# A nanobody against the strands and loops of a FlbD family protein

The surface covered in this run belongs to a flagellar FlbD family protein from Acidobacteriota. It is made of short β-strands and the loops beside them, with aliphatic side chains and prolines lying among charged residues.

Target sequence: MIDLTRLNGHRLILNCDLIRFAEPAPDTTITLVTGEKLIVRESCDELIARMLAWRGSVLRTAWPDAASALFAKTDDLAHKHAHAHPKHDSDC

Starting nanobody: EVQLVESGGGVVQPGGSLRLSCAASGFILRDHYNYWYRQAAGIERELIASISYKGRTYYVDSVKGRFTISRDNSENTMYLQMNSLRAEDTGLYYCAATTRYDSSYFDRFYWGQGTLVTVSS

Modelled complex:
Amino acid sequence: MIDLTRLNGHRLILNCDLIRFAEPAPDTTITLVTGEKLIVRESCDELIARMLAWRGSVLRTAWPDAASALFAKTDDLAHKHAHAHPKHDSDC
Amino acid sequence: EVQLVESGGGVVQPGGSLRLSCAASGFILRDHYNYWYRQAAGIERELIASISYKGRTYYVDSVKGRFTISRDNSENTMYLQMNSLRAEDTGLYYCAATTRYDSSYFDRFYWGQGTLVTVSS
Repeated sequence: MIDLTRLNGHRLILNCDLIRFAEPAPDTTITLVTGEKLIVRESCDELIARMLAWRGSVLRTAWPDAASALFAKTDDLAHKHAHAHPKHDSDC
Repeated sequence: EVQLVESGGGVVQPGGSLRLSCAASGFILRDHYNYWYRQAAGIERELIASISYKGRTYYVDSVKGRFTISRDNSENTMYLQMNSLRAEDTGLYYCAATTRYDSSYFDRFYWGQGTLVTVSS
């Protein structure tokens, strides 16, 4: 779900998986897979950025090992717990 | 009642020019977003040009520099001046308007019936 603003200023929370395309016409006009249209205040570039942020947040939730690996590195700066169980075969 | 009527379509040679008109009744074009769409055979309607409440214009890349949208508020009429026409510009040309924002769940568009433009020798 992404957070958008209709032309009248009302909040719109949209399932971005339902977007077929968007056009800067001259305000951003979203066409849904159903053919229905929504005009929003956010630019097409802002729409893209919010969609990327949403998809990135889903991936971070589904990939806790990446976050755990980061926390282990941070914890290693304080003490040395990350070194105890690294499970990567990186030569780098 | 809300009505949009396109006119000015016809047959023109490549490189030629044509001017489309869209007369509105039942509402004031200037208070709404106004659009030109085009539909080639077997293809969905595509936006080609638009003009906002404040007169801001927008064009898709394929027509930019060749087509000009304008509005005559005293005649409640919108125009599309098409220059340097190409065979790929052939299609049905629709004018459209979105009513001023209302309580509708989606932003509804009103459509004309279309005017045919054929670019061929």

All structures and outcomes described here were predicted by computation, and none was checked by experiment. Each candidate was made from the best design so far, called the reference, and compared with it. Residues are numbered sequentially along each chain, with no antibody numbering scheme.

## Tyrosines of CDR1 and CDR2

Predicted binding by the Y33K candidate trailed that of the reference, here the starting nanobody. The edit exchanged an aromatic ring in CDR1 for a flexible, positively charged chain. Neither molecule could be placed reliably on the target, so no contact could account for the difference. The binder kept Tyr33.

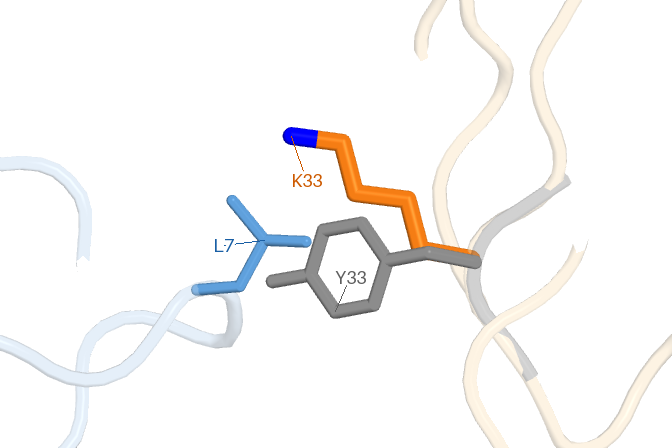
Y33K near target Leu7, with the old binder laid onto the new pose, the old side chain in gray, the new one in orange and the target residue in blue. Only one of the repeated predictions is pictured each time, with dashes for its possible hydrogen bonds; the text follows the consensus of the predictions, so the two can differ.

When Y58G was put into the binder, its computed affinity for the target fell. Glycine removed a ring from CDR2 and allowed the backbone more freedom. Either could have been costly, but the binding mode was uncertain both before and after. The starting design remained the reference.

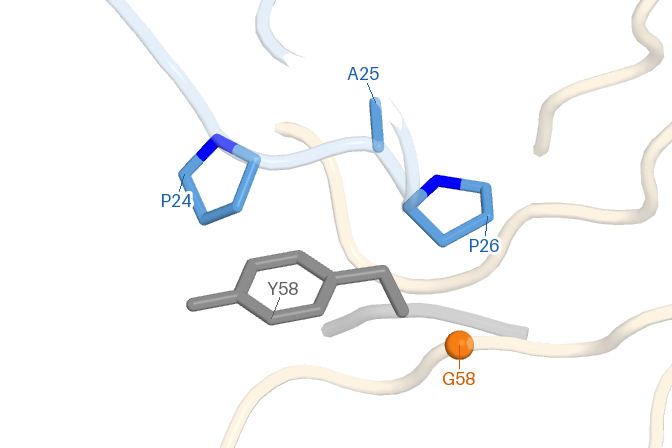
Y58G beside target Pro24, Ala25 and Pro26.

## CDR3 and the target strand around Lys37

The D107L candidate looked, in the model, like a better binder than the reference. With Asp107 in CDR3, the nanobody had lacked a well-defined position. It now had one, in which Leu107 lay against target Lys37, Leu38 and Ile39 and formed a main-chain hydrogen bond with the backbone of Lys37.

Aspartate has the same backbone groups, so the benefit presumably came from the side chain. A carboxylate is expensive to strip of water beside aliphatic residues, whereas leucine can settle there and let the backbones meet. D107L was carried forward.

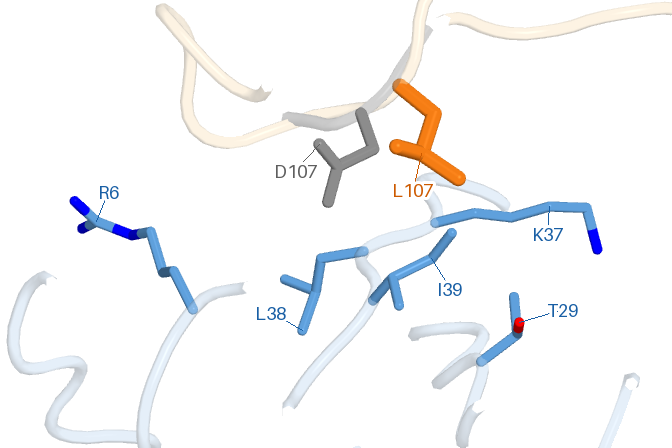
D107L among target Arg6, Thr29, Lys37, Leu38 and Ile39.

The paired edits H32F/S104Y were expected to strengthen the complex. Neither position 32 in CDR1 nor position 104 in CDR3 held a lasting contact with the target, before or after, so the contacts did not explain the gain. The new rings may have helped organize the binder's loops, although this candidate could not separate their contributions. Both entered the reference.

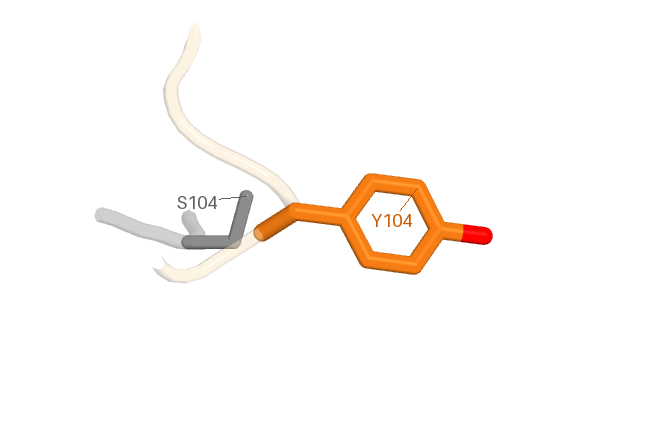
S104Y, with no target residue near enough to be drawn.

With F109D, modelled binding came out far weaker than for the reference. Binder Phe109 had rested against target Lys37, and with aspartate there the nanobody no longer docked convincingly. An acid next to a lysine might seem attractive, but much of a lysine side chain is hydrocarbon, which a ring can cover and a short carboxylate cannot. Losing that cover, or the ring's support of CDR3, may explain the result. Phe109 stayed.

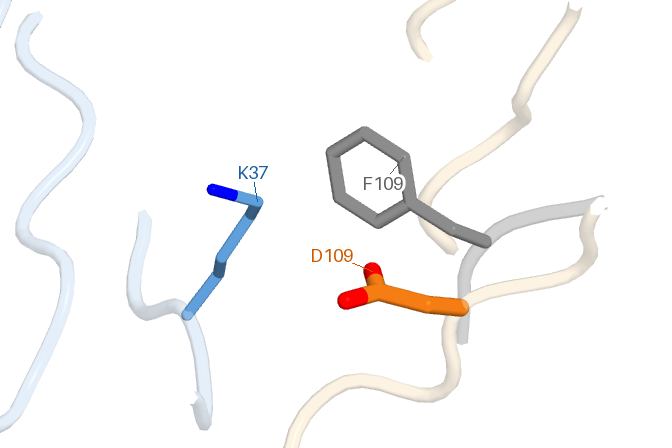
F109D next to target Lys37.

F106L was predicted to make the nanobody bind the target worse. Binder Phe106 had spanned target Leu32, Glu36 and Leu38; leucine still met Glu36 and Leu38 but no longer reached Leu32. Since both side chains are hydrophobic, the difference probably lay in the length and breadth of the ring. The edit was dropped.

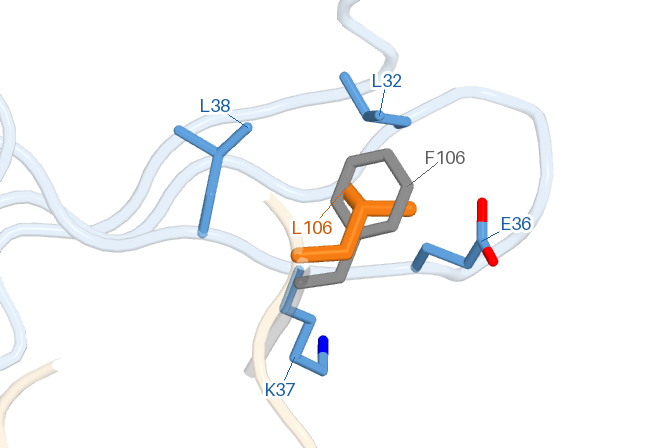
F106L with target Leu32, Glu36, Lys37 and Leu38.

Computed binding by the Y105P/L107W candidate surpassed that of the reference. Binder Pro105 preserved the backbone hydrogen bond that tyrosine had made to target Arg6. Trp107 kept the main-chain bond to target Lys37 and the packing against Leu38 and Ile39, while giving up packing on Lys37 and reaching Leu7. Elsewhere in CDR3, Asp102 came into contact with target Arg6 and Asn8.

The larger indole seems to have bridged hydrophobic residues from separate stretches of the target, and proline may have stiffened the loop in a suitable shape. Neither edit was tried alone, so the credit belonged to the pair, and both were carried forward.

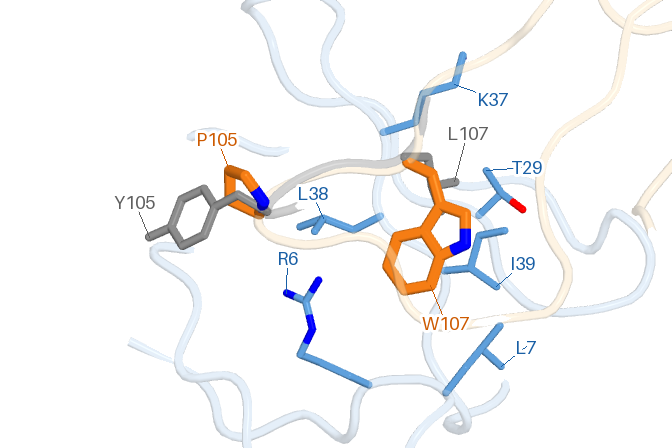
Y105P/L107W with target Arg6, Leu7, Thr29, Lys37, Leu38 and Ile39.

## Aromatic side chains of CDR2 and CDR3

When Y58G was put into this reference, predicted affinity fell steeply. This time there was a structure to interpret: binder Tyr58 had lain across target Pro24, Ala25 and Pro26. With glycine, no dependable arrangement of the complex remained. Aromatic rings pack well against proline rings, and the loss of that broad nonpolar contact was a likely cause. Tyr58 was retained.

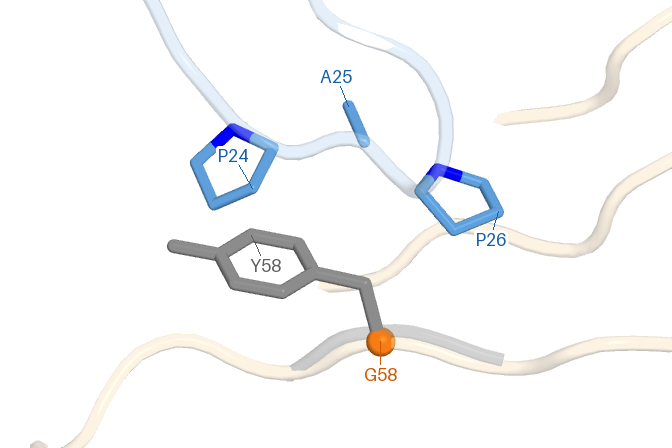
Y58G near target Pro24, Ala25 and Pro26, with the candidate laid onto the earlier design's pose.

The Y104S/F106V candidate looked like a far worse binder than the reference in the prediction. Binder Tyr104 had only grazed target Arg6, while Phe106 had covered target Leu32, Glu36 and Leu38. With both rings gone, the nanobody's placement became uncertain. The old contacts would point to position 106, but a double edit could not establish which loss mattered more. Neither was kept.

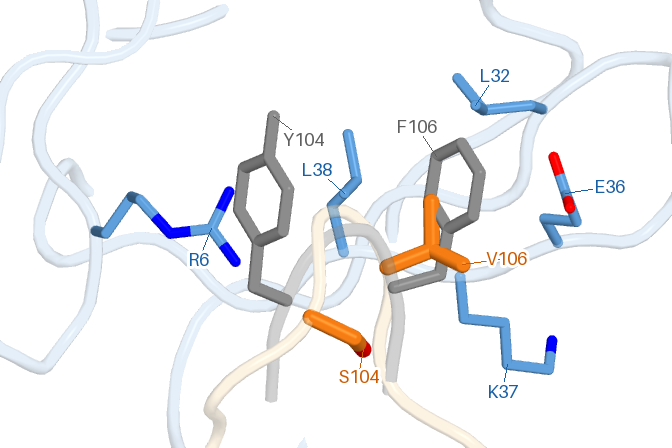
Y104S/F106V with target Arg6, Leu32, Glu36, Lys37 and Leu38.

Y104S on its own was expected to weaken the complex greatly. Serine brushed target Arg6 just as lightly as tyrosine had, and the differences appeared elsewhere. Binder Asp102 lost its packing against Arg6, and binder Ser103 lost its backbone hydrogen bond to the same residue. A new contact between binder Tyr33 and target Pro26 evidently did not compensate.

Tyr104 therefore seemed to hold its neighbours in position against the target. This also suggested that it had contributed to the earlier H32F/S104Y gain, though the role of Phe32 remained unknown. The tyrosine stayed.

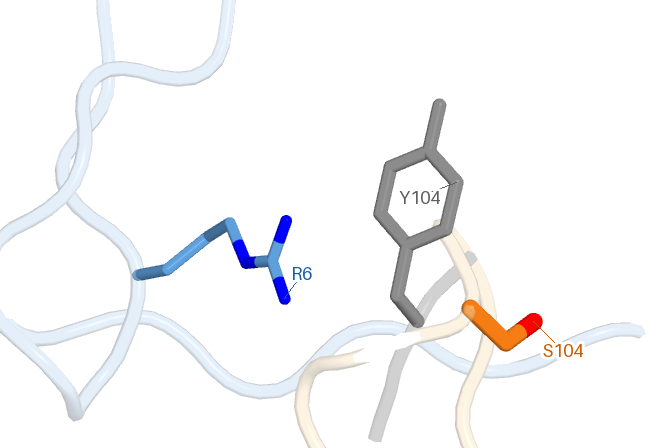
Y104S beside target Arg6.

With Y58G/F106V, computed binding came out much weaker than for the reference. The edits removed the CDR2 ring that had covered target Pro24, Ala25 and Pro26 and shortened the CDR3 side chain that had met target Leu32, Glu36 and Leu38. No reliable binding mode survived. Y58G alone had already done as much, so this said little about valine, and the reference was unchanged.

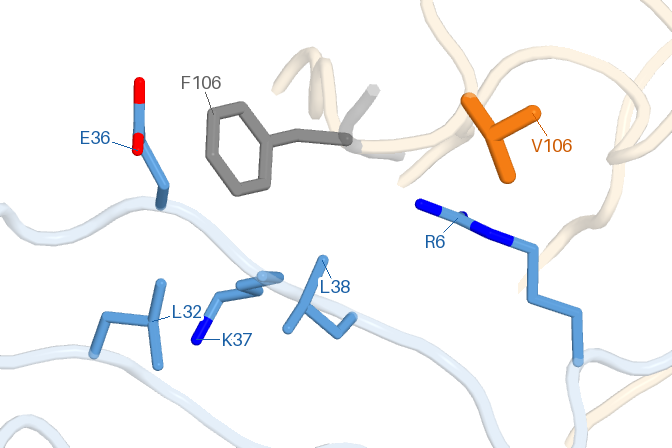
F106V with target Arg6, Leu32, Glu36, Lys37 and Leu38.

Y58G/Y101D was predicted to make the nanobody bind far worse. Binder Tyr101, in CDR3, had made no persistent contact with the target, whereas Tyr58 had covered the target's Pro24 to Pro26 segment. The candidate could not be positioned with confidence. Because the loss of Tyr58 sufficed for such a result, any effect of Asp101 was hidden. Both edits were discarded.

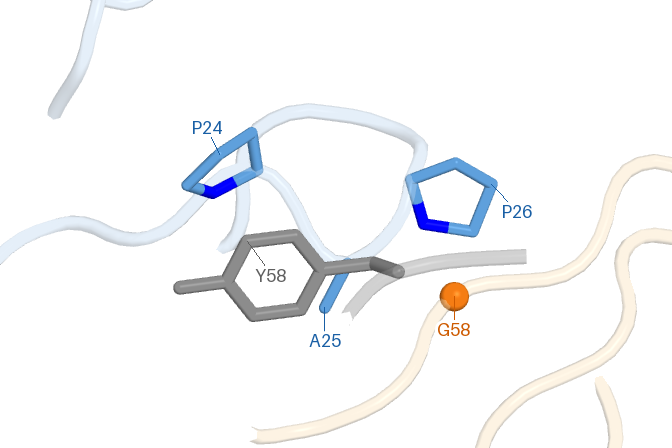
Y58G with target Pro24, Ala25 and Pro26.

## The target loop at Pro26 and Asp27

Modelled binding by the Y33P/S52Y candidate trailed that of the reference by a wide margin. Binder Tyr33 had packed against target Leu7, Asp27 and Ile39 and hydrogen-bonded to Asp27, a mixed environment well suited to a ring with a hydroxyl. Binder Ser52 had sat against target Pro26.

After the edits, the complex had no well-defined geometry. Proline could supply neither tyrosine's reach nor its hydroxyl and may have distorted CDR1, while tyrosine at 52 may have crowded the target loop. These possibilities were not separated, and neither edit was kept.

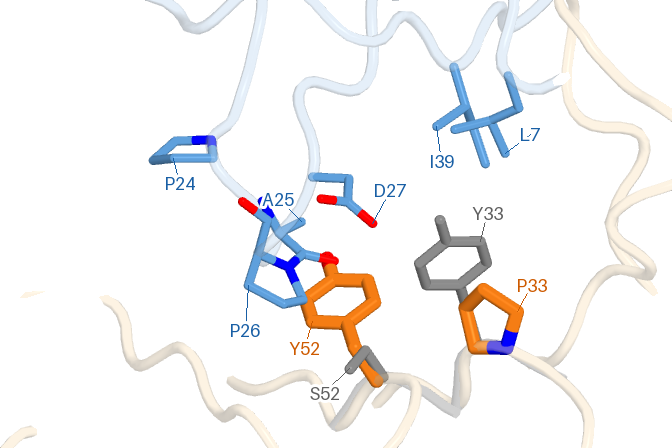
Y33P/S52Y near target Leu7, Pro24, Ala25, Pro26, Asp27 and Ile39, with the candidate laid onto the earlier design's pose.

## The Leu32 patch and the margins of the interface

When F106V alone was put into the binder, predicted affinity fell. Like leucine before it, valine maintained contact with target Glu36 and Leu38 but fell short of Leu32, which supported the idea that this position needs reach. The penalty was milder than that of Y104S, so the more damaging half of Y104S/F106V had probably been the one with less direct contact. Phe106 was retained.

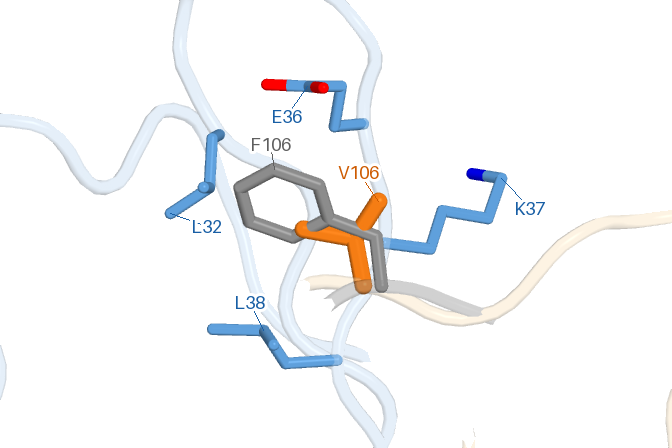
F106V beside target Leu32, Glu36, Lys37 and Leu38.

In the model, the Y101D candidate looked like a much worse binder than the reference. Although binder Tyr101 had no stable partner on the target, replacing it left the nanobody without a convincing placement. Interface contacts offered no explanation. The ring may have braced CDR3 internally, or another negative charge beside binder Asp102 may have disturbed the loop. Tyr101 stayed.

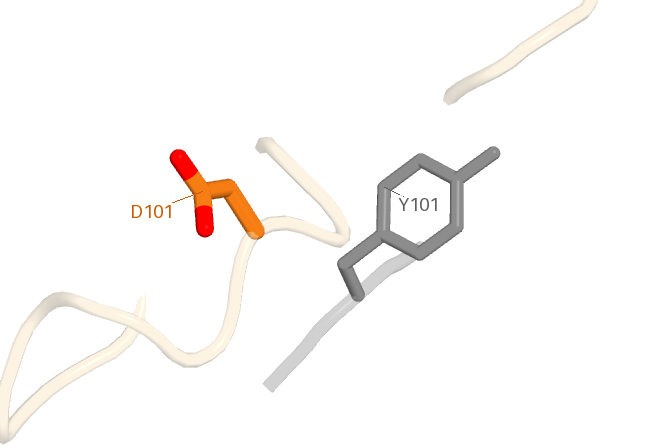
Y101D, with the candidate laid onto the earlier design's pose and no target residue close enough to be drawn.

K54D was expected to strengthen the complex with the target. Neither lysine nor aspartate at this CDR2 position engaged the target consistently, so no direct interaction accounted for the improvement. Aspartate often suits tight turns, and the charge reversal may also have eased repulsion with nearby binder Arg56, but both ideas were conjecture. The edit was carried forward.

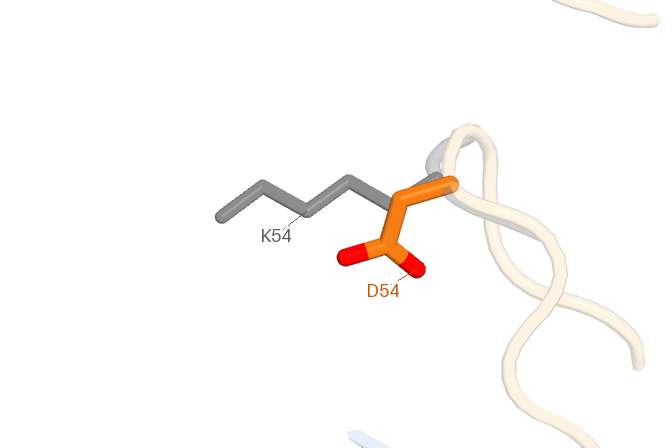
K54D, with no target residue within drawing distance.

## The whole interface

The K54D candidate was the best design of the run, differing from the start by H32F/K54D/S104Y/Y105P/D107W. It was predicted to bind far better than the starting nanobody, with moderate confidence in the modelled interface.

Final nanobody: EVQLVESGGGVVQPGGSLRLSCAASGFILRDFYNYWYRQAAGIERELIASISYDGRTYYVDSVKGRFTISRDNSENTMYLQMNSLRAEDTGLYYCAATTRYDSYPFWRFYWGQGTLVTVSS

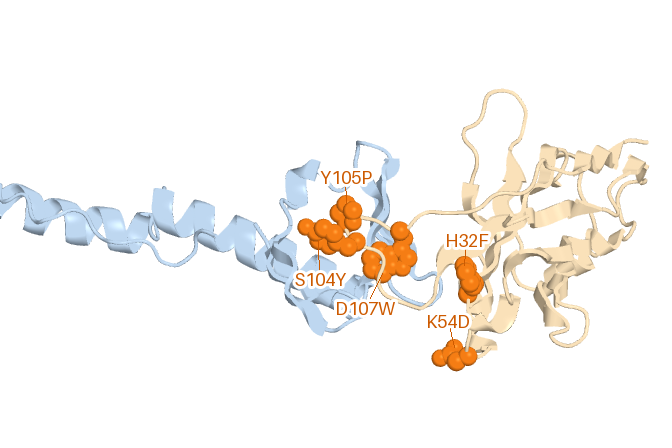
The final complex, with the target in pale blue, the binder in pale orange and the side chains that differ from the start as orange spheres.

The predictions favored a CDR3 that laid large hydrophobic side chains along the target strand from Glu36 to Ile39. Binder Trp107 hydrogen-bonded to the backbone of target Lys37 and, in the final model, packed against target Arg6, Leu7, Leu38 and Ile39. Nearby, binder Phe106 reached target Leu32, and binder Phe109 covered target Lys37. The preceding part of CDR3 held target Arg6 through a salt bridge from Asp102 and backbone hydrogen bonds from Ser103 and Pro105.

Around the target's Pro24 to Asp27 segment, the favored binder had tyrosines at 33 and 58, accompanied by small serines at 50 and 52. Binder Arg56 formed a salt bridge with target Asp27, while framework Glu44 paired with target Arg20 and framework Leu47 touched target Glu23. Of these, binder positions 44, 47, 50 and 56 were never varied, so their preferences remained open.

The predictions argued against aspartate at binder positions 101, 107 and 109, although they preferred it to lysine at 54. They also disfavored stripping the ring from 58 or substituting a smaller aliphatic residue at 106. Finally, they favored keeping Tyr101 and Tyr104, whose rings made little or no contact with the target but may have shaped the loop that did.